Shaping a minibinder for a SiaC family protein

A phenylalanine sits on one of the target's helices, among greasy side chains bordered by charged ones. The target is a SiaC family regulatory phosphoprotein domain-containing protein from Persicobacteraceae, and the binder is a 90-residue minibinder. All structures and binding effects here come from computation, not measurement.

Target sequence: MNDFYLKATAKTPEVRFESESGNFLFEGRSILENSVDFYKPLNEWLDSFLEVPTPKIHMDVKFEYFNTSSSKCLVEILRKLEKAHMSGKTKVHVDWYYEEEDEDMLDSGEDFRQIVNFPVQLCMMDDNY

Starting binder: NEDDIKYDPNDPKVIAEIKKLEAIAKKIKPVLRPYTLKNMFAKREYDDAGGGDVELKKKLDKIYEETDKRPKPLEKKLYKIVEFIDKLSN

Folding the sequences together gives this model.
């Protein structure tokens, strides 16, 4: 099956889900008023991928910001990964990135860590090289 | 004519305006986070009960309705700030 790729816009993230490696990426902003339509084709791709997933899935989550509509869609995606992880078909690991001064994104990552049964690591980025 | 002028991203006035907008966005984000958190835990509770509990479904639907409506004015403010920062940065 092909990889799933969407280029970032001002209101939607870059999405790159690689079918051969199991390396997944969200990066940027997710602030559409109706996020369901944006995430629908990703959910369809993911349902197909998870029938016979890679032995490991590694997801990098690099949101600058996501709104409440997008959070519902992200939870749905993470729950699909959790079901696959708990079934033993794959091993899921998520790296959740936050900028050093963005305590809200750090706290959001901790919130997502609390609601899933696979490892979520909080990874600090430093914009101030 | 101010509407016809492209912004110079190296102009000190533009840089100062971007910093001001970023500070406002930084204050808005933590006000919005409790709504996201409320959604996440309500969904988890419903799913952990097997996804068929009628009372938990009613609770989830009520929380989703509240968290769609109450943060929307502030989210729209944040969207306009992000859009304007992007315009100033081009």
């Amino acid at each position: 099956m092909n990889d799933f790729y969407l280029k970032a816009t001002a209101k939607t993230p870059e999405v790159r889900f690689e079918s051969e490696s199991g390396n997944f990426l969200f990066e940027g902003r997710s602030i559409l008023e109706n996020s369901v339509d944006f995430y629908k084709p990703l959910n369809e791709w993911l349902d197909s991928f998870l029938e016979v997933p890679t032995p490991k899935i590694h997801m990098d989550v690099k949101f600058e910001y996501f709104n409440t509509s997008s959070s519902k869609c992200l939870v749905e995606i993470l729950r699909k990964l959790e079901k696959a992880h708990m079934s033993g078909k794959t091993k899921v690991h998520v790296d959740w990135y936050y900028e050093e001064e963005d305590e809200d994104m750090l706290d959001s990552g901790e919130d997502f860590r609390q609601i899933v049964n696979f490892p979520v690591q909080l990874c600090m980025m430093d914009d101030n090289y | 004519n101010e509407d016809d002028i492209k912004y110079d991203p190296n102009d000190p006035k533009v840089i100062a305006e971007i910093k001001k907008l970023e500070a406002i966005a930084k204050k808005i984000k933590p006000v919005l986070r409790p709504y996201t958190l409320k959604n996440m835990f309500a969904k988890r509770e419903y799913d952990d009960a097997g996804g068929g509990d009628v009372e938990l479904k009613k609770k989830l639907d009520k929380i989703y309705e509240e968290t769609d409506k109450r943060p929307k004015p502030l989210e729209k403010k944040l969207y306009k700030i992000v859009e304007f920062i992007d315009k100033l940065s081009n």

Each trial puts mutations into the baseline, the best binder so far. They come in groups, so no single mutation can take the credit or blame.

Does R33E/M40S/V82T do anything to predicted binding at all? Yes, it weakens it, and no reliable pose emerges. Binder R33 pairs with target D111, so glutamate probably brings repulsion, while serine lacks methionine's reach toward target F112 and I115.

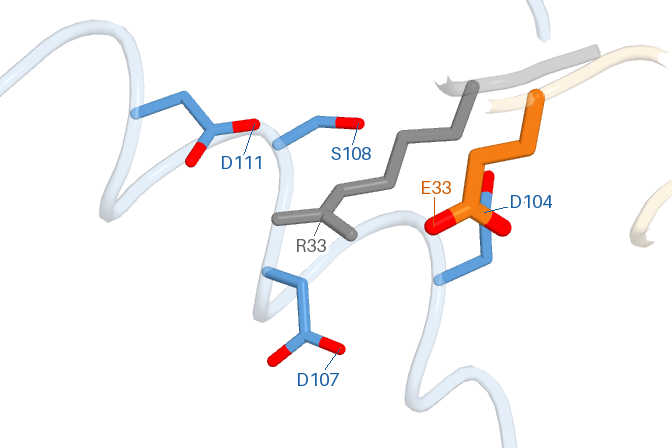
R33E laid onto the baseline pose near target D107 and D111, with the old side chain gray, the new one orange and target residues blue. Throughout, dashed lines are the polar contacts of just the one model drawn; the description keeps to bonds found in a majority of the models.

If we introduce L32F/Y64F/D68L, should we expect improvement? No, expect a steep decline, with no trustworthy pose. In the baseline's second helix, Y64 rests against target K72 and D68 forms a salt bridge with it, which leucine cannot do.

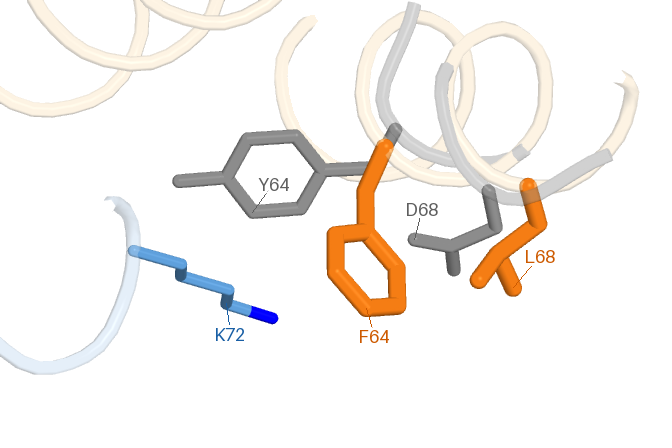
Y64F and D68L with target K72.

Relative to the baseline, is P30E/T67N/D86Q a tighter or a looser binder? Looser, by prediction, and its placement is uncertain. Binder P30 and T67 only graze the target, but neutralizing D86 gives up a salt bridge to target R29.

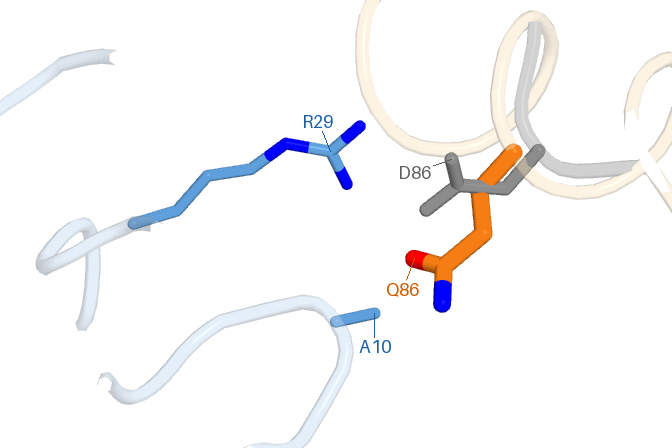
D86Q laid onto the baseline pose near target A10 and R29.

What happens when the binder carries F41M/R44L/D86Q? Binding probably deteriorates sharply, and the model cannot settle on a pose. Binder F41 and R44 both lean on target I115, and R44 hydrogen bonds to its backbone, a link no leucine side chain can supply.

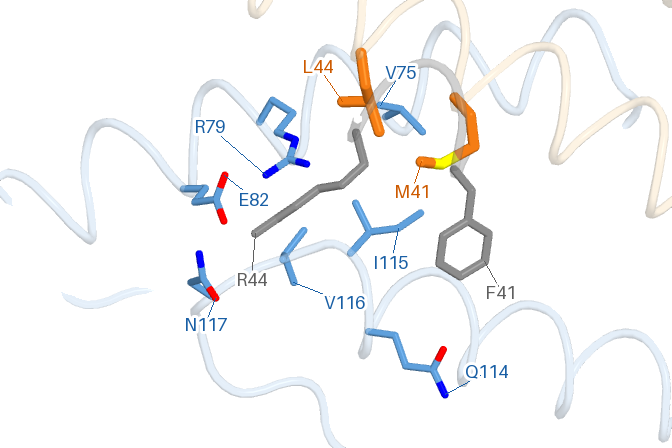
R44L and F41M with target R79, E82 and I115.

Suppose the baseline acquires T36V/M40Y/D47E: which way does binding move? Far downward, most likely, with no dependable pose. Tyrosine may bring an unwelcome hydroxyl to target F112 and I115, or the longer glutamate may misplace binder D47's salt bridge to target R79.

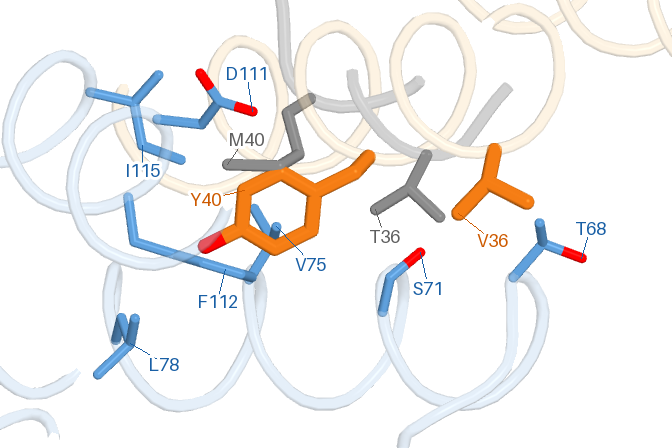
M40Y and T36V laid onto the baseline pose near target S71, F112 and I115.

Does K76Y/Y79F affect predicted binding? Yes, it weakens it, leaving the pose unresolved. Binder K76 hardly reaches the target, but Y79 lies against target I31 and hydrogen bonds to N67. Phenylalanine keeps the ring without the bonding hydroxyl.

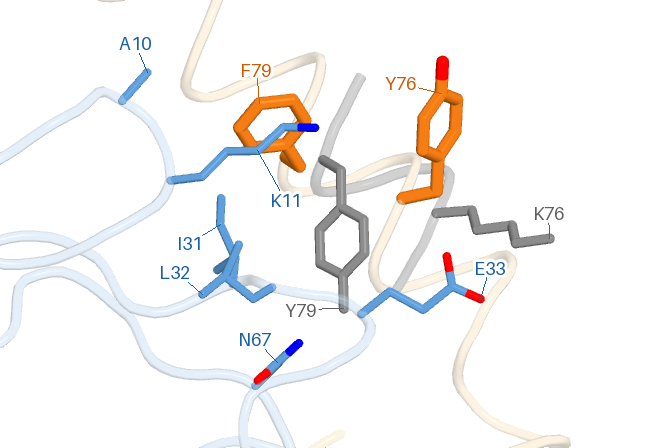
Y79F and K76Y with target I31, E33 and N67.

Should we expect L32Q/R33Q/R44F to improve the binder? No, expect a large decline and no credible pose. Both arginines leave the first helix, plausibly costing the salt bridge to target D111 and the hydrogen bond to the backbone of I115.

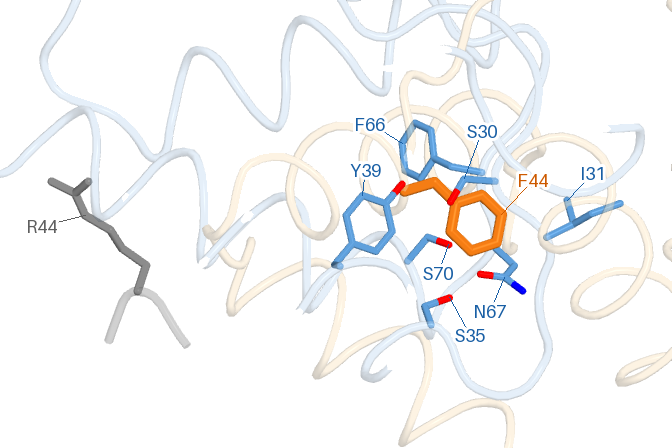
R44F laid onto the baseline pose, with target I31, F66 and N67 drawn.

Is T36D/R44S/Y64D tighter or looser than the baseline? It is predicted to be looser, with no clear placement. Binder T36 touches target S71, and aspartate may be hard to bury there. The other mutations shorten side chains that reach target I115 and K72.

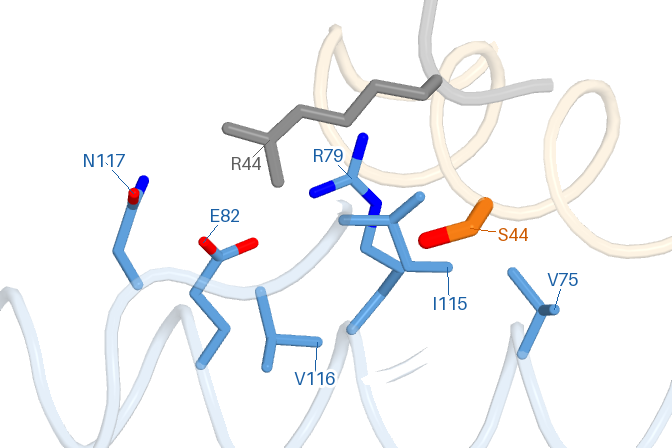
R44S laid onto the baseline pose near target R79, E82 and I115.

What becomes of binding with K29N/Y35N/F41W? It probably deteriorates, and the pose is in doubt. Asparagine may be too short to replace binder K29 against target Y65, and tryptophan may crowd target I115. Binder Y35 has little contact to lose.

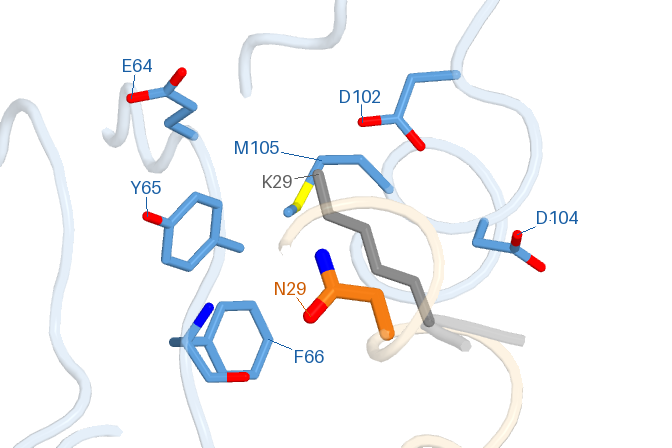
K29N with target E64, Y65 and D102.

If the baseline acquires T36V/M40F, which direction does binding take? Strongly upward, most likely. The pose shifts: position 36 moves from target S71 to F112, while position 40 leaves D111 and F112, keeps I115 and adds V75, R79, E82 and V116. These nonpolar side chains seem to suit the greasy patch. Binder Y7 and L21 also gain contacts, though a few others are lost.

T36V also appears with M40Y/D47E, so that earlier decline points to the tyrosine or the glutamate. T36V/M40F becomes the baseline.

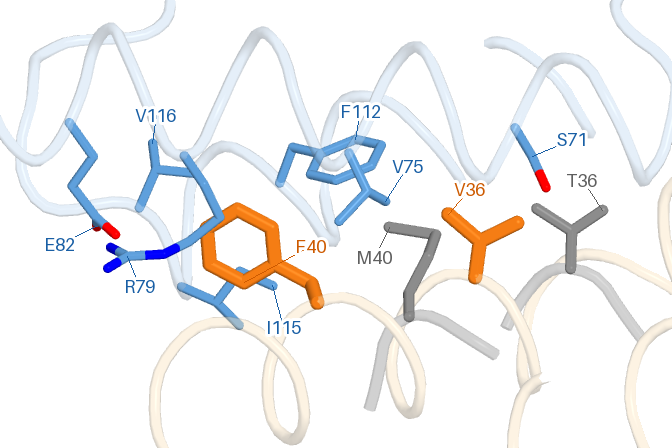
M40F and T36V with target V75, F112, I115 and V116.

Does Y64R/E75I change predicted binding? Yes, it weakens it greatly, and no convincing pose remains. Arginine would put a positive charge beside target K72, and isoleucine cannot reproduce binder E75's hydrogen bonds to the side chain and backbone of target T68.

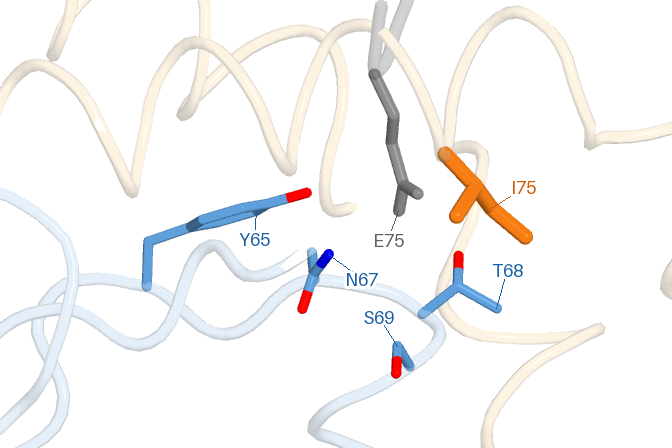
E75I laid onto the baseline pose near target N67 and T68.

If we introduce D4N/A25E/L37V, should the binder improve? Yes, improvement is expected. Binder E25 keeps alanine's contact with target Y65 and adds a salt bridge to R29. Binder V37 still touches target D111, and N4 makes no lasting contact. Binder E22 and E83 also pair with target R29 and K11, so better charge matching may outweigh two lost hydrogen bonds. All three mutations carry forward.

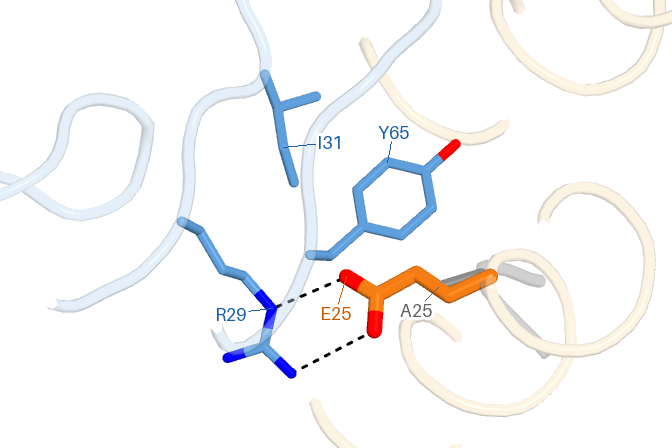
A25E with target R29, I31 and Y65.

Compared with this baseline, is R44S/D47N/L78P tighter or looser? Far looser, the prediction says, with no reliable pose. Binder R44 and D47 give up salt bridges to target E82 and R79. Proline may also distort the second helix where L78 meets target I31 and Y65.

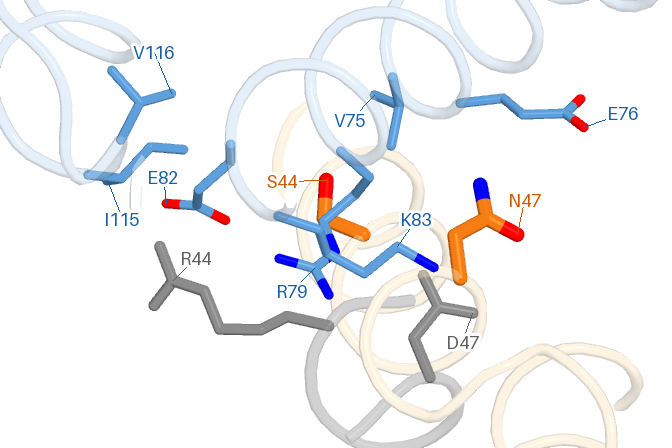
R44S and D47N laid onto the baseline pose near target R79, E82 and I115.

What happens to binding with R33M/F41H/Y79Q? It probably deteriorates severely. Binder M33 touches target F66, S108 and F112 but forfeits salt bridges to D107 and D111. Binder H41 stays on target I115, while Q79 trades tyrosine's packing and N67 bond for a hydrogen bond to the backbone of target I31. The new contacts apparently do not repay the losses.

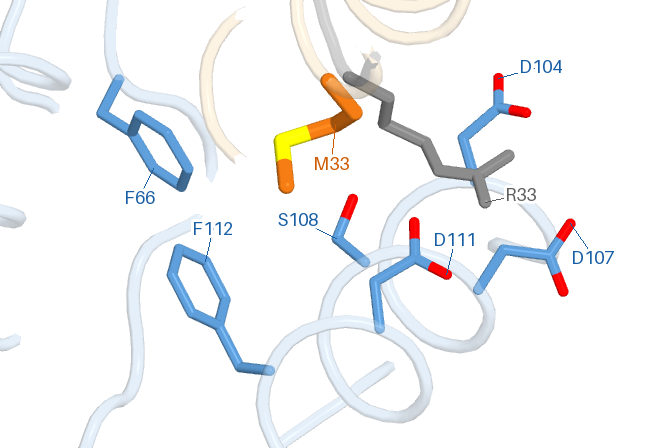
R33M with target F66, D107, D111 and F112.

Were the baseline to acquire R33I/V82E, where would binding go? Far downward, most likely, with its placement unsettled. Isoleucine cannot pair with target D107 and D111, and glutamate puts a charge where binder V82 nestles among target A10, K11 and I31.

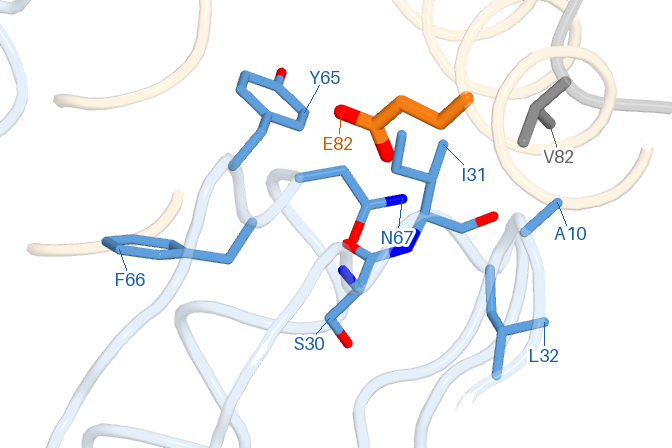
V82E laid onto the baseline pose near target A10 and I31.

Does E22M/F41I/D48E do anything to predicted binding? Not really, it is about neutral. Binder positions 22 and 48 lose salt bridges to target R29 and R79, and position 41 lets go of I115. Binder E25 gains packing on target R29, but the contacts do not fully explain the tolerance. The baseline stays.

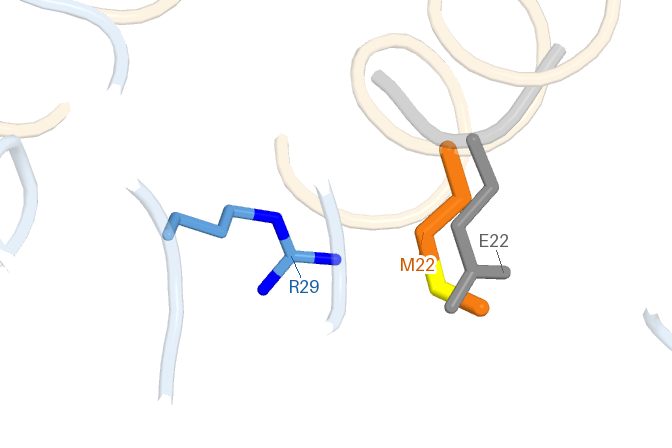
E22M with target R29.

Should we expect improvement from K6N/V36I/P71F? Yes, a gain is expected. Binder I36 keeps target F112 and also reaches S71, suggesting that the extra carbon fills spare room. Binder N6 and F71 only brush the target. Elsewhere, binder E75 gains a hydrogen bond to target N67, and some packing contacts come and go. This variant becomes the baseline.

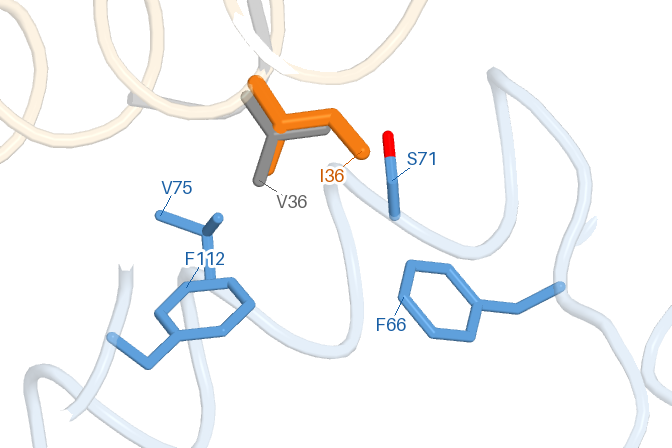
V36I with target S71, V75 and F112.

Is L21F/F40M/D48A a tighter or a looser binder? Much looser, as modelled. Methionine at binder position 40 touches target F112 and I115 but abandons V75, R79 and V116, consistent with the ring filling this patch better. Binder F21 swaps target R29 for Y65, and salt bridges from binder D48 and E22 disappear.

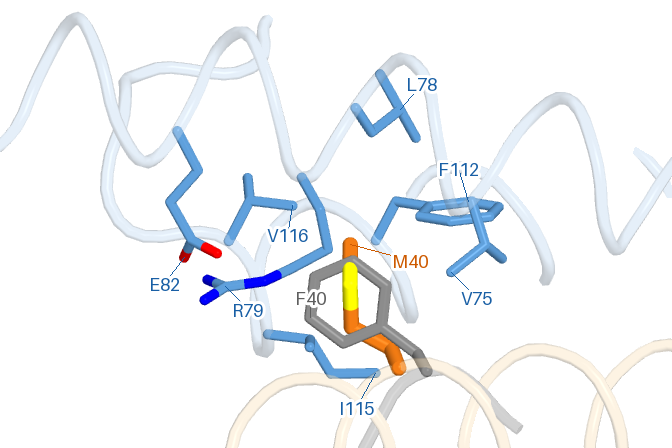
F40M with target V75, R79, F112, I115 and V116.

The best design therefore combines D4N/K6N/A25E/T36I/L37V/M40F/P71F. It is predicted to bind far better than the start, with a confidently modelled interface.

Final binder: NEDNINYDPNDPKVIAEIKKLEAIEKKIKPVLRPYIVKNFFAKREYDDAGGGDVELKKKLDKIYEETDKRFKPLEKKLYKIVEFIDKLSN

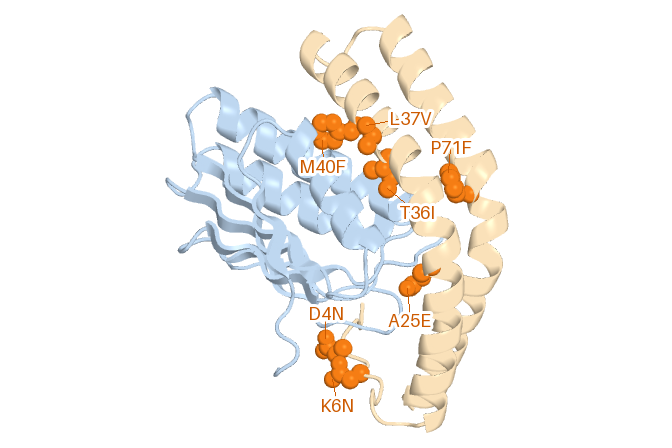
The final complex, with the target pale blue, the binder pale orange and side chains that differ from the start as orange spheres.

The predictions favor a nonpolar core on the binder's first helix: isoleucine at 36 against target S71 and F112, and phenylalanine at 40 against V75, I115 and V116. Around it they favor matched charges, with binder R33 facing target D107 and D111, R44 facing E82, D47 facing R79, and E25 facing R29. On the second helix, they favor keeping binder Y64 and D68 at target K72, hydrogen bonding from E75 and Y79 to the target's N67 and T68 region, and nonpolar L78 and V82 against target Y65 and I31.

Binder positions 22, 41 and 48 appear more forgiving. The predictions discourage removing the arginines at 33 and 44, stripping the second helix of its polar contacts, or putting proline within it, though each warning rests on mutations tried in groups.